Q: The target is a bacterial methylated-DNA--[protein]-cysteine S-methyltransferase, with this sequence: MEQTGKRAAHGPEEFYEEVYSIVRQIPPGKVLTYGAIARMMGRPRHARLVGRALWGTPSGRGIPCHRVVNSRGGTAPGWDGQRNLLENEGVPFHRNGRVVLERCLWQPDGEPPDE

The starting binder is this nanobody, numbered sequentially along its chain: QVQLQESGGGLVQAGGSLRLSCAASGISVSYNRLAWYRQTPGKQRERIAIIVNPYYTKYVDSVKGRFTISRDDAKNTMYLQMNSLIPEDTAVYYCNLRYTDLTRTTDFWGRGTQVTVSS

Predicted complex (target, then binder):
């Protein structure tokens, strides 16, 4: 369901494309959580569906799914390479294998560019 | 070649309204963070609004409730609706597109449009 009135008839493809649109904007070295993405879509109760959309991401579209982690900084179960991709971008990890969210959570209203 | 072109600036009396547009060419606004900045002489350029998608926008306190950022991806254009203008809003307004790929981000800038709010 879209939040702007008459958009209740969304199919799964429209939901998925909005997830991909947000994830494409995450810079290297930054992450978002599934819940944060759901909130940014105006669908705060749909974090699980965000996860499903990312699991089904078509190859070759350049969607940086590795930049999405759970609310505690955990990488996706069964994706052994996700940590290496994040570490290659400078994302810090705690000893317990979780991302240090306070240092790398993407803030879309971040600092202005240098002059 | 990527270009961002602002329009809609000008002179307006306090309390008035203006609508700025930013048309992109050579790059799609789709899937990219867009923003408006403004700059007065002698001061650093200030980001005043951002839009990630229609449901996620942010504003600095000085413009909240008066300014609205929006995007029309089909027209490859971003807008800033500016209501209840005050002389302190006088500045050059710049549009910004932050392009992100798998390896880096790149900021593209417009040339700016002057907004002057007279008493």
């Amino acid at each position: 369901m879209e939040q702007t009135g008459k958009r209740a008839a969304h199919g799964p493809e429209e939901f998925y494309e909005e997830v991909y649109s947000i994830v494409r904007q995450i810079p290297p070295g930054k992450v978002l959580t599934y819940g944060a993405i759901a909130r940014m879509m105006g669908r705060p109760r749909h974090a699980r569906l965000v996860g499903r959309a990312l699991w089904g991401t078509p190859s070759g579209r350049g969607i940086p799914c590795h930049r999405v982690v759970n609310s505690r900084g955990g990488t996706a179960p069964g994706w052994d390479g996700q940590r290496n991709l994040l570490e290659n971008e400078g994302v810090p990890f705690h000893r317990n294998g979780r991302v240090v969210l306070e240092r790398c959570l993407w803030q879309p209203d971040g600092e202005p560019p240098d002059e | 070649q990527v270009q961002l072109q602002e329009s809609g600036g000008g002179l307006v009396q306090a309390g008035g309204s203006l609508r700025l547009s930013c048309a992109a060419s050579g790059i799609s606004v789709s899937y990219n963070r867009l923003a408006w900045y403004r700059q007065t002489p002698g001061k650093q350029r200030e980001r005043i609004a951002i839009i990630v998608n229609p449901y996620y926008t942010k504003y600095v306190d000085s413009v909240k409730g008066r300014f609205t950022i929006s995007r029309d991806d089909a027209k490859n254009t971003m807008y800033l609706q500016m209501n209840s203008l005050i002389p302190e809003d006088t500045a050059v307004y710049y549009c910004n597109l932050r392009y992100t790929d798998l390896t880096r981000t790149t900021d593209f800038w417009g040339r700016g449009t002057q907004v002057t709010v007279s008493s």

Where do they meet?

A: On the target's helical residues around Ser21, Gln25 and Met40, and on loops that include Arg67, Pro108 and Asp109. All three of the binder's CDR loops take part, along with its framework Arg47. Every structure and binding outcome here is computed, not measured. Each mutant is compared with the baseline, the best design up to that point.

Q: After R33T/T100S, does the binder bind more or less avidly?

A: More avidly, the prediction says, so this becomes the baseline. In CDR1, Arg33's hydrogen bond to the backbone of target Pro108 goes, while Thr33 keeps a backbone bond to target Gln25 and adds another bond to it. In CDR3, Thr100 rests against that glutamine, whereas Ser100 only grazes the area. Small hydroxyl side chains may suit this polar spot, though neither swap is tested alone.

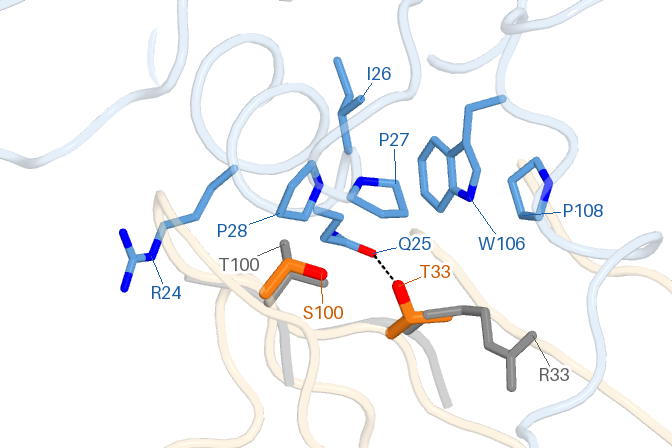
T100S and R33T near target Gln25 and Pro108, with old side chains gray, new ones orange and target residues blue. The close-ups each come from a single predicted structure, whose polar contacts are dashed; some don't hold up in repeat predictions, and the text doesn't count them.

Q: S30R/Y55S/K58R/Y99Q: good idea or bad idea for binding?

A: Good idea: predicted affinity rises, and all four carry forward. In CDR2, Tyr55 lies against target Met41 and Gly42; the smaller Ser55 still touches Met41 and hydrogen-bonds to its backbone. Binder Arg58 meets target Asp109 as the lysine does. Binder position 30 has no stable contact either way, and Gln99 gives up Tyr99's bond to target Arg24. Binder Tyr31 and Asn53 also gain hydrogen bonds, so the credit cannot be assigned.

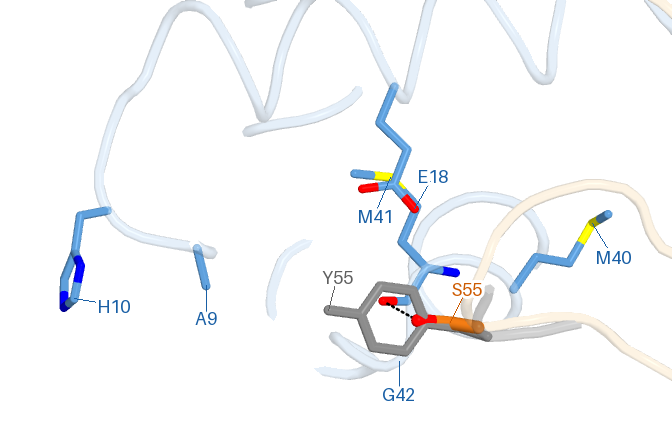
Y55S beside target Met40, Met41 and Gly42.

Q: Does V52E/D101T reduce the binder's affinity?

A: Yes, predicted affinity falls sharply, and no reliable binding arrangement emerges. Binder Val52 sits against target Met40 and Pro108, with a backbone bond to Gln25, while binder Asp101 has a backbone bond to target Arg67. Placing a charge in valine's nonpolar surroundings is a plausible cause, but either swap could contribute.

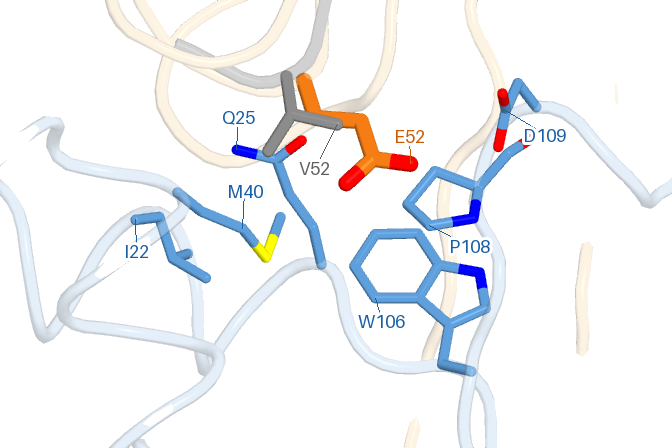
V52E laid onto the baseline pose, near target Gln25, Met40 and Pro108.

Q: With Y56L/N96V, is binding more or less avid?

A: Much less avid, in the model. Tyr56 in CDR2 spans target Met40 and Pro108, but leucine reaches only Met40, which binder Val52 stops touching. Asn96 in CDR3 merely brushes target Pro113, and valine has no lasting contact. Aromatic rings stack well on proline, so losing the ring is the likelier cause.

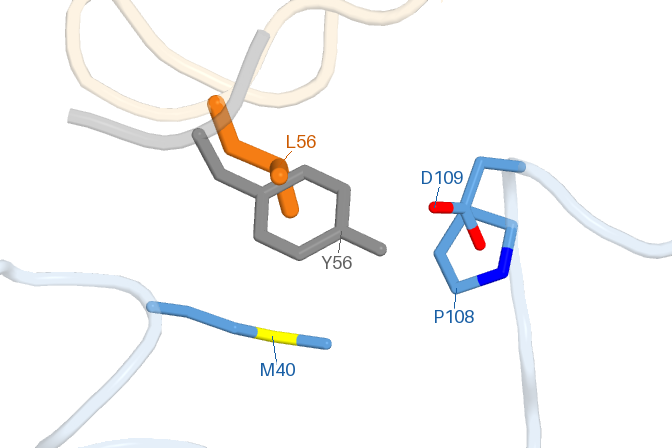
Y56L near target Met40 and Pro108.

Q: Is V52G/S100T a good or bad idea?

A: Bad idea: expected binding drops steeply, and the complex cannot be placed with confidence. Glycine removes the binder side chain that meets target Met40 and Pro108. Binder Ser100 bonds to the backbone of target Gln25 in this baseline, and threonine might disturb that. The starting design docks with Thr100, however, which points toward the missing valine.

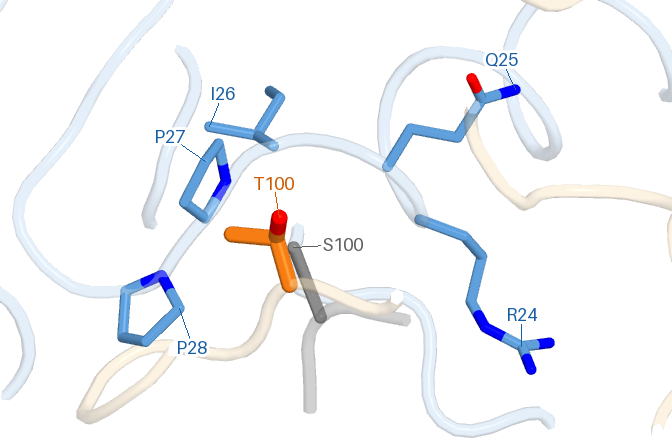
S100T laid onto the baseline pose, near target Arg24, Gln25 and Pro27.

Q: Does Y56T/S100G lower affinity?

A: Yes, by a large predicted margin. Binder Thr56 touches target Met40 and bonds to its backbone, but lacks tyrosine's contact with Pro108. Binder Gly100 has no hydroxyl and loses serine's bond to target Gln25. The new hydrogen bond apparently cannot make up for what is removed.

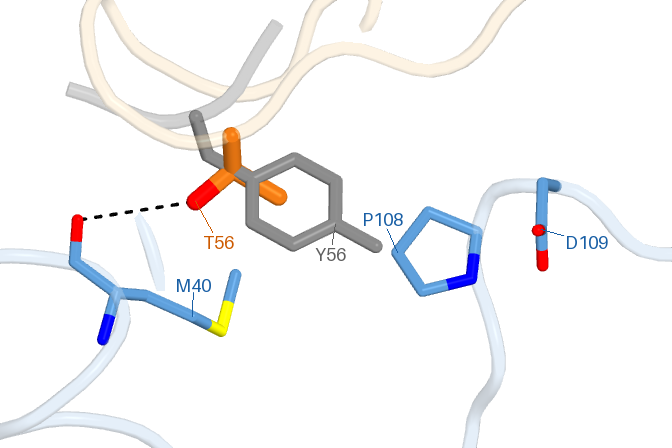
Y56T near target Met40 and Pro108.

Q: After T33Y/V52Q, more avid or less?

A: Far less, by prediction, with no dependable docked structure. The swaps replace binder Thr33, which bonds to target Gln25, and Val52 beside target Met40 and Pro108. Tyrosine may crowd the first site. At the second, glutamine is uncharged yet fares like glutamate, suggesting that shape and nonpolar character matter.

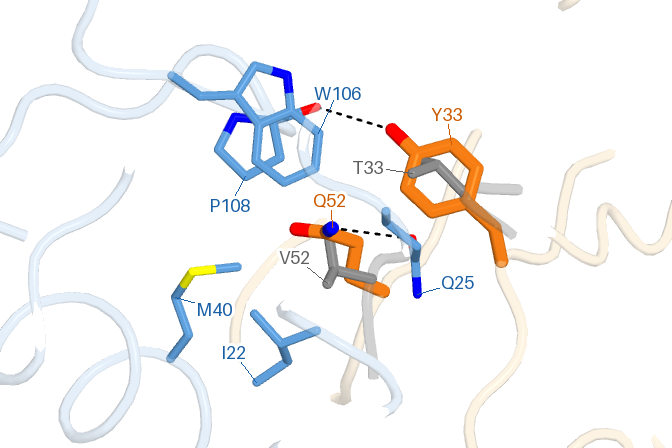
V52Q and T33Y near target Gln25, Met40 and Pro108.

Q: Y56M/D107H: good or bad for binding?

A: Bad; computed binding drops. Binder Met56 keeps tyrosine's contacts with both target Met40 and Pro108, which may be why the loss is milder than with leucine or threonine. In CDR3, His107 still touches target Pro113. It removes Asp107's like-charge approach to target Asp114, but also its bond to that residue's backbone. Binder Ser100's bond to target Gln25 disappears too.

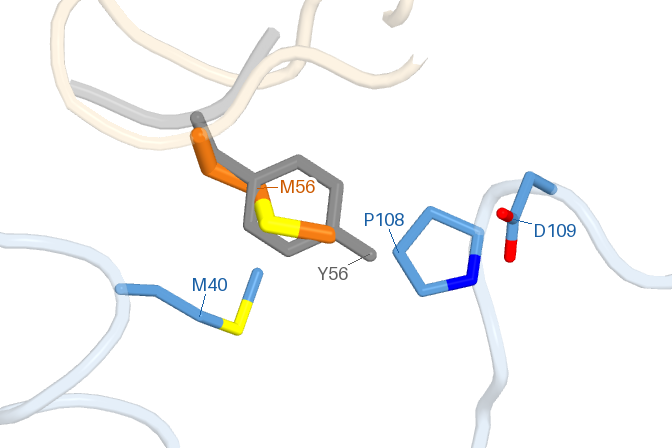
Y56M near target Met40 and Pro108.

Q: Does P54N/Y56P weaken binding?

A: Yes, severely in the prediction, which finds no trustworthy pose. Binder Pro54 has no consistent target contact, while Tyr56 covers target Met40 and Pro108. Besides removing the aromatic ring, relocating a proline could reshape CDR2.

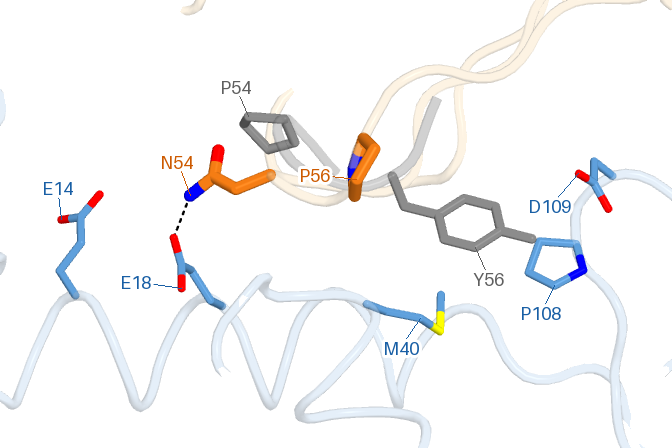
Y56P and P54N, with target Glu18, Met40 and Pro108.

Q: With P54L/T105S, is the hold more or less avid?

A: Neither; modelled binding is about level, and the baseline stays. Binder position 54 remains out of stable contact, and Ser105 in CDR3 skims target Pro27 and Pro28 just as threonine does. Binder Arg30 and Arg58 gain salt bridges while other contacts vanish, with no net benefit. Pro54 therefore looks replaceable, hinting that Y56P drives the previous loss.

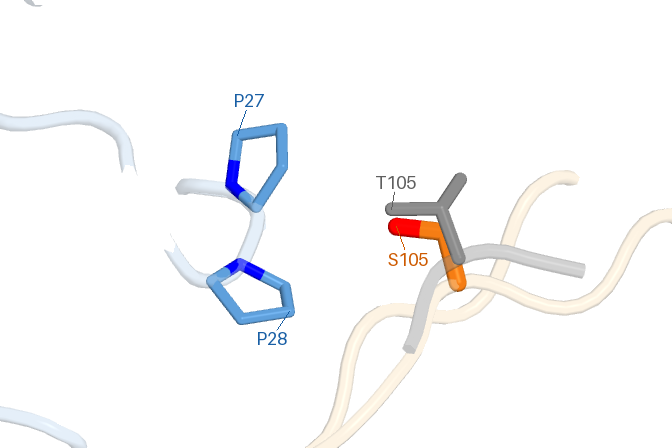
T105S near target Pro27 and Pro28.

Q: Is S28I/N53S a good idea or a bad one?

A: A good one: predicted affinity rises, making this the new baseline. In CDR2, Asn53 bonds to target Glu18; Ser53 bonds to the backbone of target Met40 instead, and both touch Ile22. Binder position 28 makes no regular contact before or after. Nearby, binder Arg30 now forms a salt bridge with target Glu14 and meets Glu17 and Ser21, although binder Tyr31 loses hydrogen bonds. CDR1 may be settling differently against the acidic helix, but which swap prompts that is unclear.

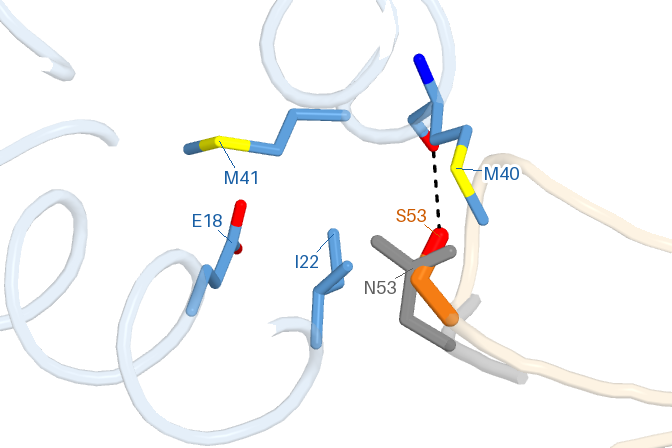
N53S among target Glu18, Ile22 and Met40.

Q: Does S53D/S100K cost affinity?

A: Yes, a great deal is the prediction, and no convincing complex forms. Both binder serines bond to the target's backbone, at Met40 and Gln25 respectively. Aspartate would bring negative charge near target Glu18, and lysine a long positive side chain near target Arg24. Either could be disruptive.

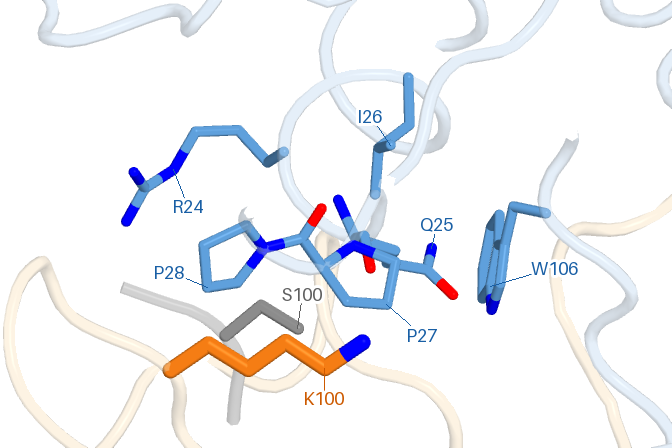
S100K laid onto the baseline pose, near target Arg24, Gln25 and Pro27.

Q: After S53A/L102M, is binding more or less avid?

A: It looks unchanged in the model, so the swaps are not kept. Binder Ala53 still touches target Ile22 but loses the bond to Met40. In CDR3, Leu102 has only glancing contacts, while Met102 makes a backbone bond to target Arg67. Small size may matter more than the hydroxyl at 53, unless the two changes offset each other.

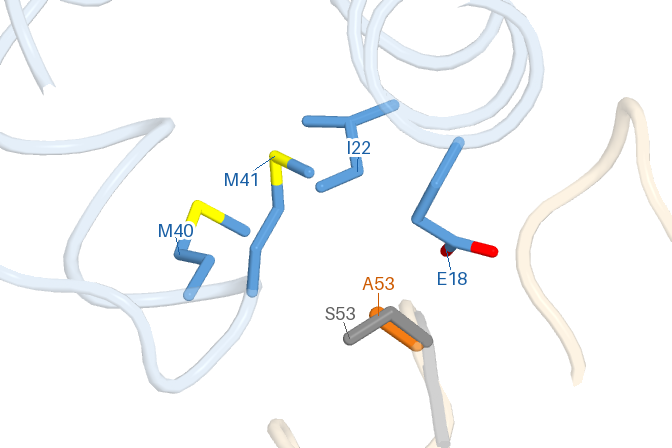
S53A near target Ile22 and Met40.

Q: T33G/S53K/S55V/T103D: good idea or bad?

A: Bad, with a large drop in computed binding. Binder Gly33 loses threonine's bond to target Gln25. Binder Lys53 and Val55 both touch target Met41, but lose the serines' bonds to the Met40 and Met41 backbone. Position 103 in CDR3 stays peripheral. Lys53 does gain a salt bridge with target Glu18, which seemingly cannot compensate.

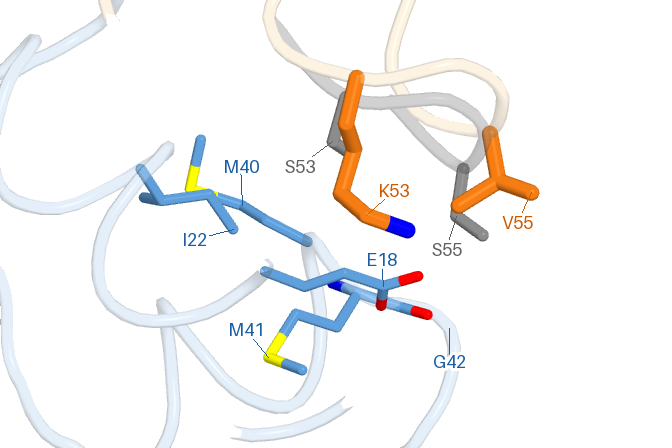
S53K and S55V near target Glu18, Met40 and Met41.

Q: Does R30K/S53Y reduce affinity?

A: Yes, expected affinity falls heavily, and the binder shifts position. Its Lys30 retains none of arginine's contacts with target Glu14, Glu17 and Ser21. Its Tyr53 leaves serine's place by target Ile22 and Met40 for Ser21 and Gln25, and its Val52 loses the backbone bond to Gln25. The ring may be too bulky for the original fit.

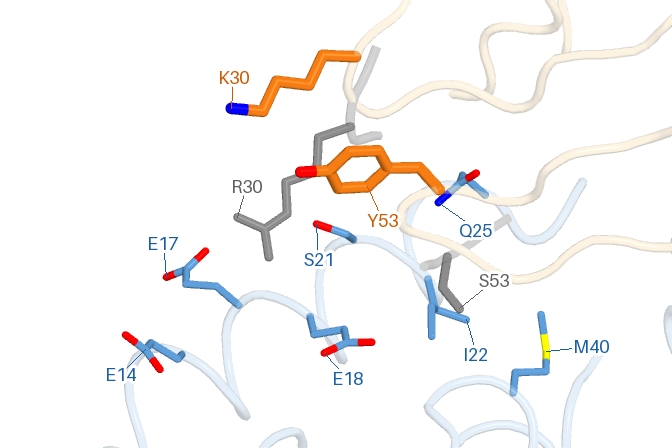
S53Y and R30K, with target Glu14, Ser21, Ile22 and Met40.

Q: With R30K/S100F, more avid or less?

A: Less, the model suggests. Binder Lys30 makes backbone bonds to target Ser21 and Gln25 but lacks arginine's salt bridge to Glu14, so positive charge alone seems insufficient. Binder Phe100 lies against target Gln25, Pro27 and Pro28 in place of serine's hydrogen bond, and binder Asp101 loses its bond to target Arg67.

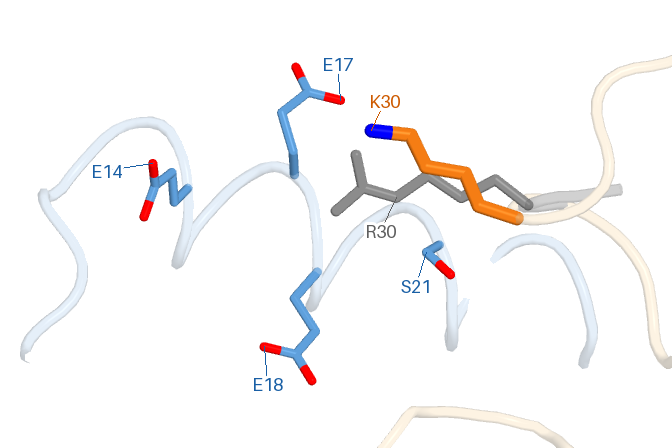
R30K near target Glu14, Glu17 and Ser21.

Q: Is R30Y/I50W good or bad for binding?

A: Bad; predicted binding weakens. Binder Tyr30 preserves the contacts with target Glu17 and Ser21 and bonds to the helix backbone, but cannot form the Glu14 salt bridge. In CDR2, Ile50 touches target Pro108, whereas Trp50 meets Asp109. Binder Val52 also loses target Trp106 and Pro108, perhaps because the large ring displaces it.

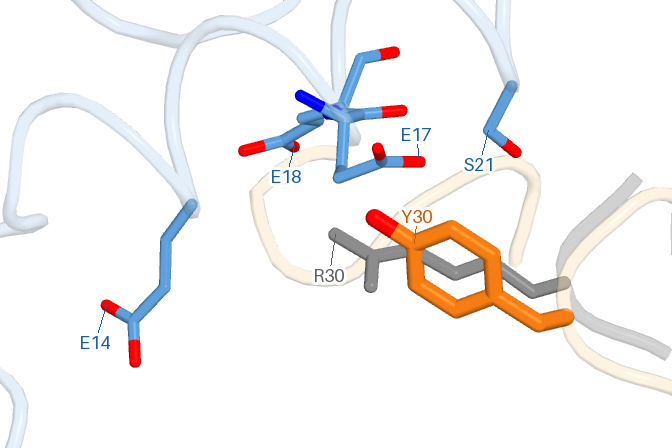
R30Y near target Glu14, Glu17, Glu18 and Ser21.

Q: Does L102N/T105M lower affinity?

A: No, predicted affinity holds steady, and so does the baseline. Binder Asn102 grazes target Pro28, Arg67 and Glu89 as leucine does, and binder Met105 takes over threonine's contact with target Pro27. This edge of the interface seems tolerant of different chemistry.

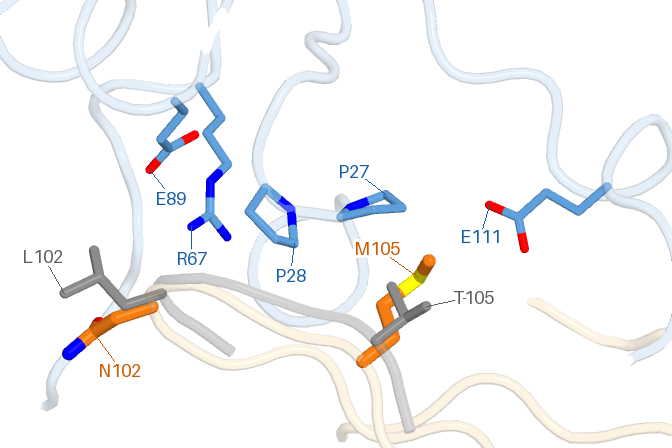
L102N and T105M near target Pro27, Pro28, Arg67 and Glu89.

Q: After D101F/T103R, is binding more or less avid?

A: Less avid, as modelled. Binder Phe101 keeps aspartate's backbone bond to target Arg67, and binder Arg103, like threonine, hardly reaches the target. These local contacts do not explain the loss, though binder Arg30's salt bridge to target Glu14 disappears elsewhere.

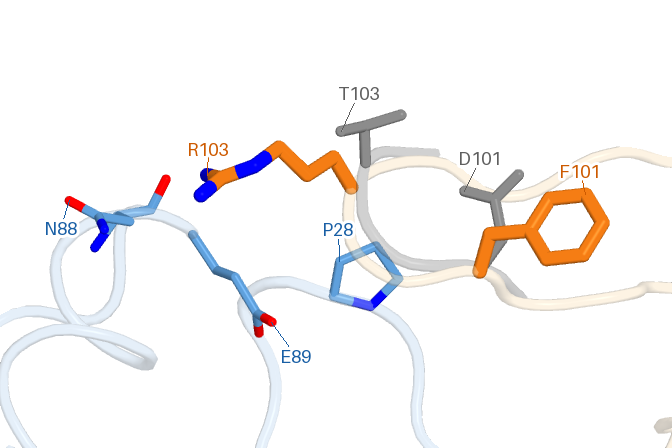
D101F and T103R near target Pro28, Asn88 and Glu89.

Q: Which design comes out best overall?

A: The one carrying S28I/S30R/R33T/N53S/Y55S/K58R/Y99Q/T100S. It has a confidently modelled interface and is predicted to bind far better than the start. Its sequence is: QVQLQESGGGLVQAGGSLRLSCAASGIIVRYNTLAWYRQTPGKQRERIAIIVSPSYTRYVDSVKGRFTISRDDAKNTMYLQMNSLIPEDTAVYYCNLRQSDLTRTTDFWGRGTQVTVSS

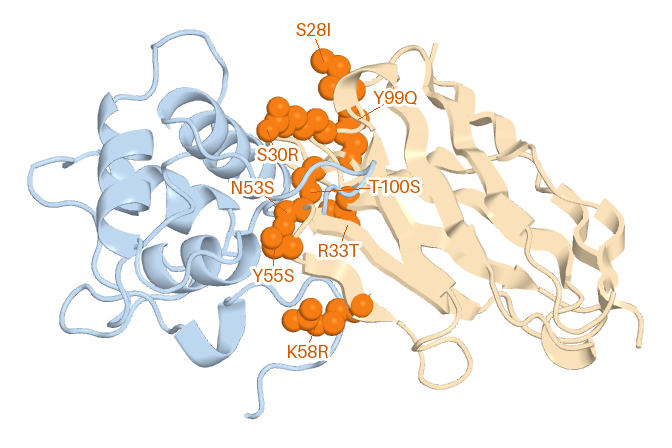
The final complex, with the target pale blue, the binder pale orange and side chains that differ from the start as orange spheres.

Q: What does this target want from a binder?

A: The predictions favor nonpolar cover for target Met40 and Pro108, supplied by the binder's compact Val52 and aromatic Tyr56, with Ile50 alongside. They favor small hydrogen-bonding side chains around it: binder Thr33 and Ser100 for target Gln25, and binder Ser53 and Ser55 for the Met40 and Met41 backbone, with alanine apparently tolerated at 53. Binder Arg30 suits the acidic helix at target Glu14, binder Tyr31 rests on target Ser21 and Arg24, and binder Arg47 and Arg58 flank target Asp109. Binder positions 54, 102 and 105 look more forgiving.

The predictions argue against replacing binder Val52, Tyr56 or Arg30, and against bulky or charged side chains at 53 and 100. Since every mutant combines swaps, these preferences are inferred from recurring patterns.